# Designing a minibinder against mevalonate kinase

The target is mevalonate kinase from Carnobacteriaceae.

Target sequence: MENTNAKGLSHGKIILMGEHAVVYGEPSIALPFPAVEVAVTIAPAEDATIIDCSYYSGIAAEMPEILQSLQTAINTALKSLNKENTPLAIQISSTIPPERGMGSSAAVSVAVTRAIYNYFNEELDYDRLLELVDVSEKVAHGNPSGLDAVTTSGDSPVFFRKGHPFVPFDLRLDGYLIVGDTGITGQTKAAVGSIAARLKTEKKVQTEKEIRLLGDLAEQAKQYLETNQPERLGTVMSQAHNLLAELGVSSDELNHLVGAAKQAGALGAKLTGGGRGGCMIALAASEQEAQTISQALQDAGAVKTWITYLNQAVTV

Starting binder: MSEELEALLEELESLAEMIEAQREYIKKYPENSLARKIMEKLLRYFERKYRRVLREFDEALRREYS

Co-folded model of the target and the binder:
Amino acid sequence: MENTNAKGLSHGKIILMGEHAVVYGEPSIALPFPAVEVAVTIAPAEDATIIDCSYYSGIAAEMPEILQSLQTAINTALKSLNKENTPLAIQISSTIPPERGMGSSAAVSVAVTRAIYNYFNEELDYDRLLELVDVSEKVAHGNPSGLDAVTTSGDSPVFFRKGHPFVPFDLRLDGYLIVGDTGITGQTKAAVGSIAARLKTEKKVQTEKEIRLLGDLAEQAKQYLETNQPERLGTVMSQAHNLLAELGVSSDELNHLVGAAKQAGALGAKLTGGGRGGCMIALAASEQEAQTISQALQDAGAVKTWITYLNQAVTV
Amino acid sequence: MSEELEALLEELESLAEMIEAQREYIKKYPENSLARKIMEKLLRYFERKYRRVLREFDEALRREYS
């Protein structure tokens, strides 16, 4: 029996540590980021599946090619239930900014899949959810690692290293993460290219050392997250930013926001994700300090800021 | 070997390494821990993904060498 008010939920993700160095075999940490979310609501439709979201309103089969991943997510979920011919009215509400490294594509696929299963009152085991989302993520990204789907669908941060297990761990830090958006789409390909180019110059040995140091900082950060050491976490975050900037993946806009956060009392701050635009993150010990840093980021030109609390023990 | 086949083979090798590492890493956790339960579901996910990619590889191989 269908649930005519079915909902599916997901949230964003943030890379805390390890971006770029992970390409070279070093570890990284991705956090769930519930300050931004996706909510999908499903009701029955008469003749054809219809979509209402910020990018499109109309018949699902007529969605433009740029929305192919979303169309694939809907079709894959319906096919898995043998419901391909059941018309649905699908409303998608997302606060996740696209193209900011926050996992928007995966989050939408997660939420849509959850909502469809909910509508048909079918149980959705976690490994099945991930398998279904992988199909649409392959359309969006070619060869997804699964990290975005895991971190946008679950409550645990993940420690990840190429060729090694995904290691969920407990987030026990009494601290607040502030995210600031430069408003500039990141130039990830150029940033990746900058590191690759340095490895072909007289700076090869220095670059390899900096990459290894970024991995060491990611391992330290995991320890500090698990053992509630916010001051030490802040220090390794700022050290990672300096290394990333030396590798050529920061920008004037990112450095300006990082500087503003530190001047406003952040325990540490760094760019997050691909760099050369995009977002930065800052760490605060209290909600009051987080609000002060958030305001300082806005005053310094951030087009949007978000705050999230990090301690998982609050959910017990 | 085509670029498609090479990419699929590389994905299979990466998944196989990850699956084996996950199986070994799970053993370090108590059976009733939340972390182990999550990792067991992740292991099942990677195993299903491996089978799917293997199927894609077999299909691509047949298209190119049939």
């Amino acid at each position: 029996m269908e649930n005519t008010n079915a909902k599916g939920l997901s949230h964003g993700k943030i890379i805390l540590m390890g971006e770029h160095a992970v390409v070279y075999g070093e570890p990284s940490i991705a956090l769930p980021f519930p300050a931004v979310e996706v909510a999908v609501t499903i009701a029955p439709a008469e003749d054809a599946t219809i979509i209402d979201c910020s990018y499109y309103s109309g018949i699902a089969a007529e969605m433009p090619e740029i929305l192919q991943s979303l169309q694939t997510a809907i079709n894959t979920a319906l096919k898995s239930l043998n419901k391909e011919n059941t018309p649905l009215a699908i409303q998608i509400s997302s606060t996740i900014p696209p193209e900011r490294g926050m996992g928007s594509s995966a989050a939408v696929s997660v939420a849509v899949t959850r909502a469809i299963y909910n509508y048909f009152n079918e149980e959705l085991d976690y490994d099945r959810l991930l398998e279904l989302v992988d199909v649409s993520e392959k359309v969006a990204h070619g060869n997804p690692s699964g990290l975005d789907a895991v971190t946008t669908s679950g409550d645990s941060p993940v420690f990840f290293r190429k060729g090694h297990p995904f290691v969920p761990f407990d987030l026990r830090l009494d601290g607040y993460l502030i995210v600031g958006d430069t408003g500039i789409t990141g130039q990830t390909k150029a940033a990746v290219g900058s590191i690759a180019a340095r490895l072909k110059t007289e700076k090869k040995v220095q670059t390899e050392k900096e990459i290894r140091l970024l991995g060491d900082l990611a391992e330290q950060a995991k320890q500090y997250l698990e053992t509630n050491q916010p001051e030490r976490l802040g220090t390794v975050m700022s050290q990672a930013h300096n290394l990333l900037a030396e590798l050529g993946v920061s920008s004037d806009e990112l450095n300006h926001l990082v500087g503003a956060a530190k001047q406003a009392g952040a325990l540490g701050a760094k760019l997050t994700g691909g760099g050369r635009g995009g977002c930065m993150i800052a760490l605060a010990a209290s909600e009051q300090e987080a609000q002060t840093i958030s305001q300082a980021l806005q005053d310094a030109g951030a087009v949007k800021t978000w705050i999230t609390y990090l301690n998982q023990a609050v959910t017990v | 070997m085509s670029e498609e086949l090479e990419a699929l083979l590389e994905e299979l090798e990466s998944l196989a390494e990850m699956i084996e590492a996950q199986r070994e890493y799970i053993k370090k956790y108590p059976e009733n821990s939340l972390a182990r339960k999550i990792m067991e579901k992740l292991l099942r996910y990677f195993e299903r993904k491996y089978r799917r990619v293997l199927r894609e590889f077999d299909e691509a191989l047949r298209r190119e060498y049939s």

All structures and binding effects here are computed predictions, so experiments could tell a different story.

## 1. Variant M18Q

What's the verdict on M18Q?

Prediction: Favourable; binding improves. In the binder's first helix, M18 packs against target F166. Q18 instead hydrogen bonds to the backbone of target H164. Exposed loop backbone offers polar partners, which may suit an amide better than methionine. This variant becomes the current lead.

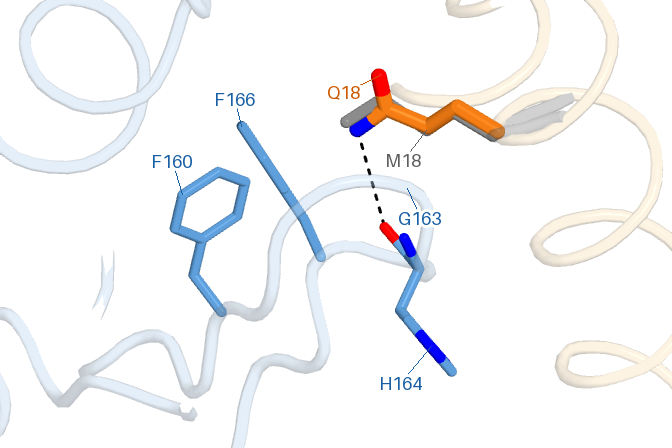
M18Q near target G163, H164 and F166, with the old side chain gray, the new one orange and target residues blue. These views use one predicted model apiece and draw its polar contacts as dashes; only those that persist from model to model count as bonds in the text.

## 2. Variant Y45L

Could Y45L weaken the interaction with the target?

Prediction: Yes, severely. Y45, in the binder's second helix, lies against target D127, L130, E131, D134 and G146 and hydrogen bonds to D134. Leucine has neither the broad ring nor the hydroxyl, which may explain why no reliable binding pose emerges. The current lead keeps Y45.

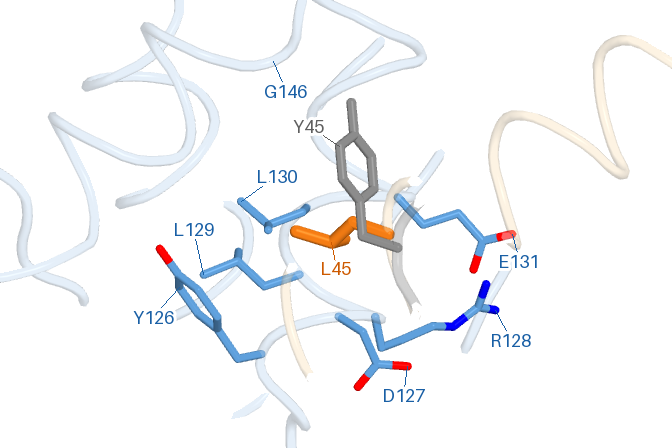
Y45L laid onto the earlier design's pose, near target D127, L130, E131 and G146.

## 3. Variant E17K/L34F/Y45T

Is E17K/L34F/Y45T tolerated without loss of affinity?

Prediction: No, affinity drops sharply, and the binder's placement becomes uncertain. In the current lead, first-helix E17 grazes target G163, while second-helix L34 rests on target V316. The mutations reverse a charge, enlarge a hydrophobic side chain and shorten Y45. Given the previous variant, losing tyrosine is a plausible cause, but the effects cannot be separated. None is kept.

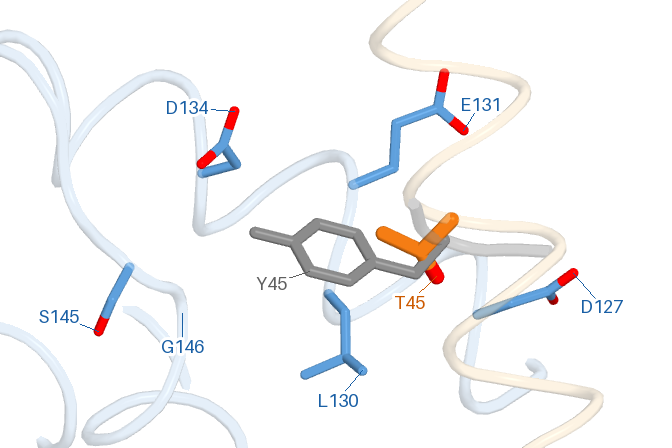
Y45T with target D127, L130, E131, D134 and G146.

## 4. Variant Y25P

What's the verdict on Y25P?

Prediction: Strongly unfavourable, with much weaker binding and no dependable pose. Binder Y25 covers target P165 and V167. Proline removes that aromatic surface and, lacking a backbone NH, may also distort the first helix. Either could account for the loss, and Y25 stays.

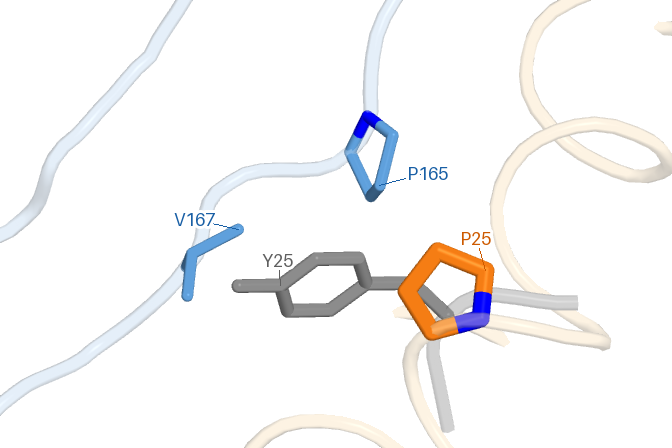
Y25P beside target P165 and V167.

## 5. Variant Y45H

Could Y45H weaken the interaction?

Prediction: Yes, greatly; the model cannot place the binder with confidence. Histidine is aromatic and can hydrogen bond, but it is shorter than tyrosine. It probably cannot both cover target L130 and reach D134. The current lead is unchanged.

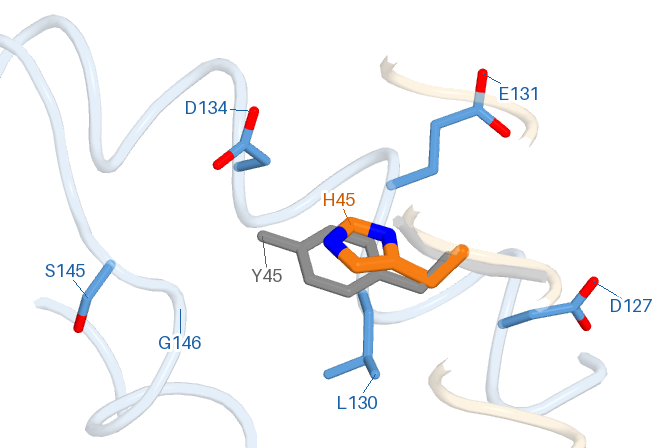
Y45H among target D127, L130, E131, D134 and G146.

## 6. Variant E17S

Is E17S tolerated without loss of affinity?

Prediction: Yes, with affinity about the same. Binder E17 only brushes target G163, whereas serine hydrogen bonds to that residue's backbone. At the interface's edge, such a bond may do little more than replace one with water. The mutation is not adopted.

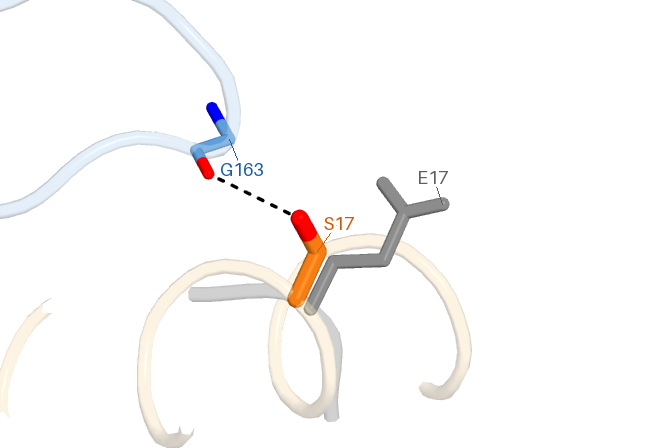
E17S next to target G163.

## 7. Variant Y29G

What's the verdict on Y29G?

Prediction: Neutral; binding is essentially unchanged. Y29, in the loop between the binder's helices, makes glancing contact with target V167, and glycine makes no lasting contact. The ring therefore seems dispensable. The bond from binder Q18 to target H164 also disappears, so it may not fully explain the gain from M18Q. The current lead retains Y29.

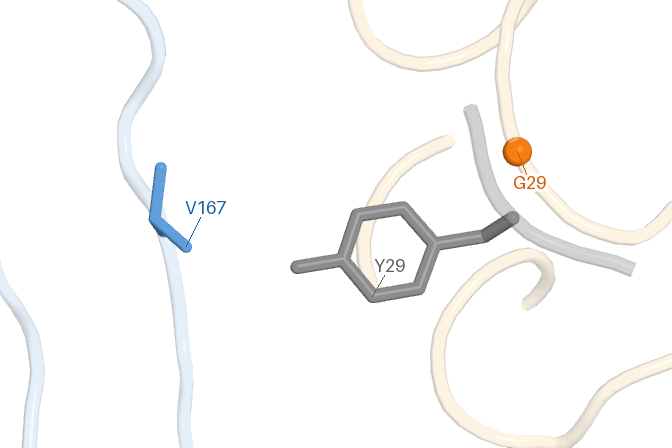
Y29G near target V167.

## 8. Variant I38L

Could I38L weaken the interaction?

Prediction: Unlikely; it should strengthen it. In the binder's second helix, I38 packs against target P168. Leucine keeps that contact and also reaches target Y126. It branches farther from the backbone than isoleucine, which may help it span both rings, and it generally favours helices. This variant becomes the current lead.

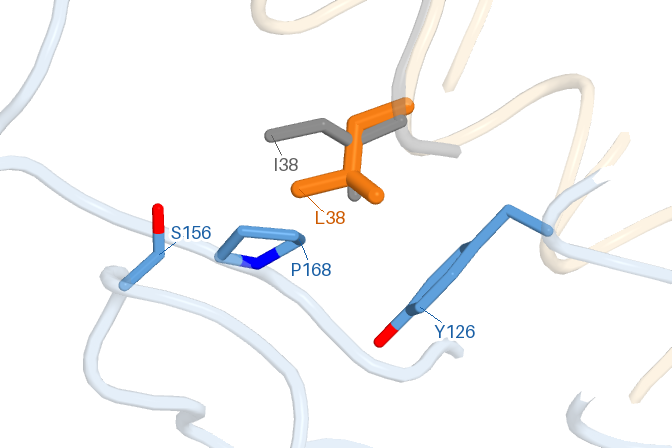
I38L with target Y126, S156 and P168.

## 9. Variant L42F/F46E/E56N

Is L42F/F46E/E56N tolerated without loss of affinity?

Prediction: No, much affinity is lost, and no convincing pose remains. All three positions lie in the binder's second helix. In the current lead, L42 contacts target V150 and P168, F46 contacts target F166, and E56 forms a salt bridge with target K138. The variant may crowd the first patch, bury a charge at the second and lose the ion pair. No single mutation can be blamed, and all are discarded.

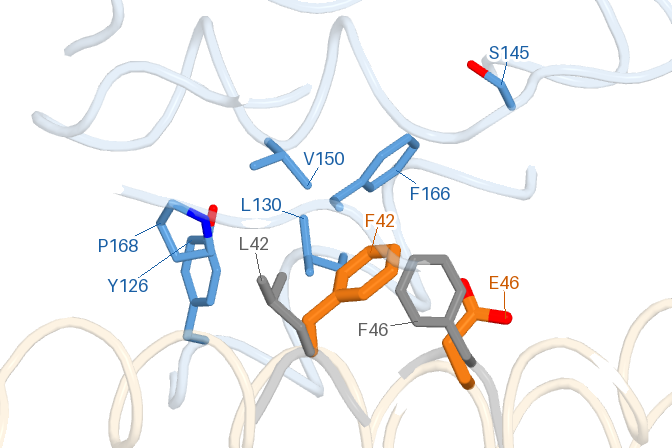
L42F/F46E near target L130, V150, F166 and P168.

## 10. Variant E11Q

What's the verdict on E11Q?

Prediction: Neutral, with similar binding. First-helix E11 rests against target N143, and glutamine does the same. The two side chains are nearly the same shape, and the neutral partner appears indifferent to the lost charge. The current lead stays as it is.

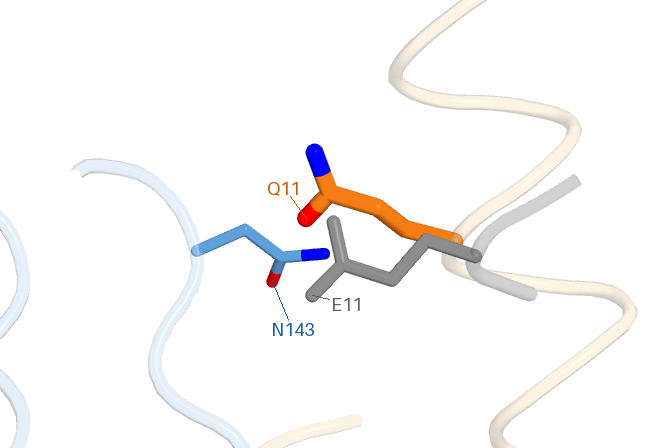
E11Q beside target N143.

## 11. Variant S14E

Could S14E weaken the interaction?

Prediction: Unlikely; it should stay similar. S14, in the binder's first helix, just skims target K162. Glutamate could in principle pair with lysine, but here the contact remains marginal and no salt bridge appears. S14 is retained.

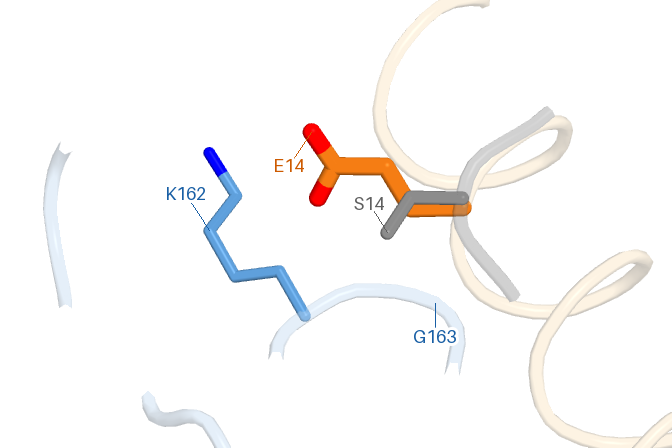
S14E near target K162 and G163.

## 12. Variant Y45R

Is Y45R tolerated without loss of affinity?

Prediction: No, affinity falls steeply, leaving no trustworthy pose. Arginine might seem a good match for target D127, E131 and D134. Yet it fares poorly, as leucine and histidine do, suggesting that this site needs tyrosine's rigid ring and well-placed hydroxyl together. Binder Y45 stays.

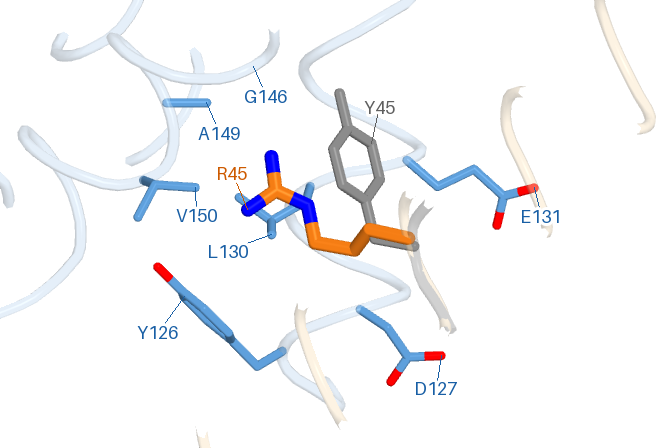
Y45R laid onto the earlier design's pose, near target D127, L130, E131 and G146.

## 13. Variant Q22T

What's the verdict on Q22T?

Prediction: Favourable, with stronger binding. First-helix Q22 packs against target P165 and hydrogen bonds to the backbone of target F166. Threonine keeps the packing but loses the bond, so the contacts do not explain the gain. Perhaps a compact side chain sits more easily against this loop. This variant becomes the current lead.

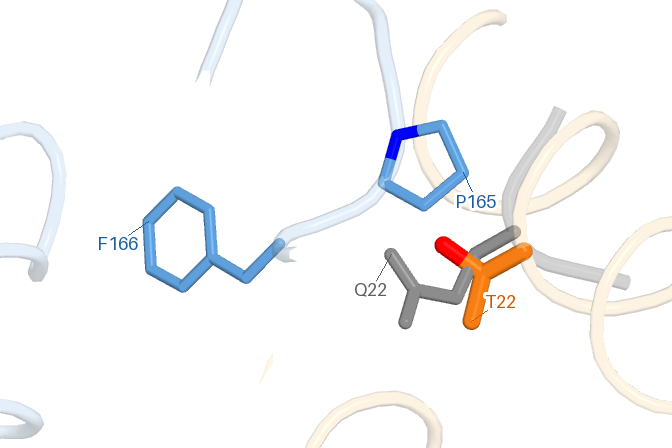
Q22T against target P165 and F166.

## 14. Variant E11Q/K41H/R48F

Could E11Q/K41H/R48F weaken the interaction?

Prediction: Unlikely; binding should improve. Binder position 11 goes from grazing target N143 to packing against it. In the second helix, K41 contacts target Y126; histidine preserves this while adding packing and a hydrogen bond with target D127. Binder R48 forms salt bridges with target D127 and E131 but sits near the positive target R128. Phenylalanine gives up both the bridges and the likely repulsion, while still lying against E131.

Elsewhere, binder Y45 loses contact with target D127, and binder K49 loses its salt bridge with target D134. E11Q alone was neutral in an earlier design, which hints that the other mutations matter more, though neither is tested separately. All three enter the current lead.

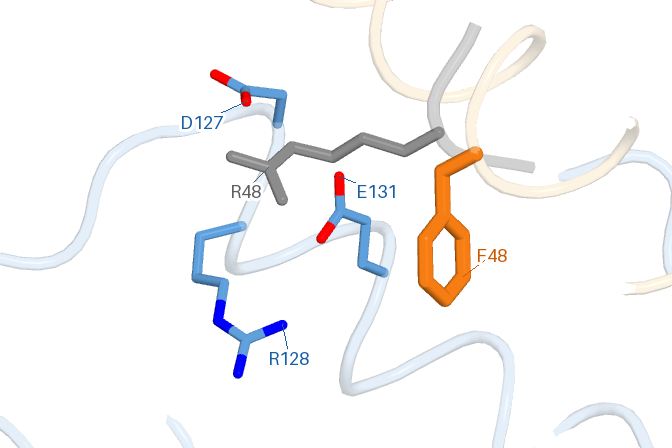
R48F with target D127, R128 and E131.

## 15. Variant A21G

Is A21G tolerated without loss of affinity?

Prediction: Yes, affinity is roughly unchanged. First-helix A21 packs against target P165, which glycine scarcely reaches. Meanwhile, binder Y29 gains a hydrogen bond to the backbone of target P168, possibly offsetting the missing methyl group. The current lead keeps A21.

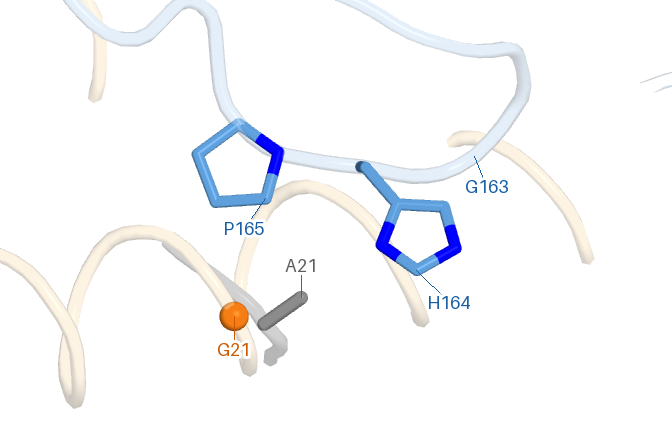
A21G near target G163, H164 and P165.

## The resulting design

The best design is variant 14, carrying E11Q/M18Q/Q22T/I38L/K41H/R48F. It is predicted to bind far better than the starting binder, with a confidently modelled interface.

Final binder: MSEELEALLEQLESLAEQIEATREYIKKYPENSLARKLMEHLLRYFEFKYRRVLREFDEALRREYS

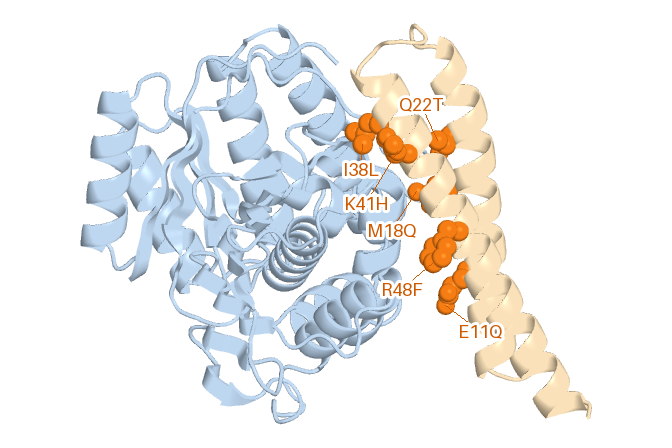
The final complex, with the target pale blue, the binder pale orange and side chains that differ from the start as orange spheres.

## What this target wants

The predictions favour tyrosine at binder position 45, packed against target L130, E131 and G146 and hydrogen bonded to D134. They also favour a largely nonpolar cover for the target loop from P165 to P168, supplied by binder T22, Y25, L38, M39, L42 and F46. Leucine at 38 extends that cover to target Y126, while glutamine at 18 suits the loop's exposed backbone.

Along the target's charged helix, the preferred design pairs binder R44 with D127, R52 with D134 and E56 with K138, although these pairs are not tested individually. Binder H41 and F48 are favoured as part of a combination, suggesting that rings can serve here in place of some positive charges.

Binder positions 11, 14, 17, 21 and 29 accept the single changes tried with little predicted effect, and an added hydrogen bond does not guarantee a gain. The predictions argue against replacing Y45, putting proline at 25, or combining greater bulk at 42 with an acid at 46 and loss of the charge at 56.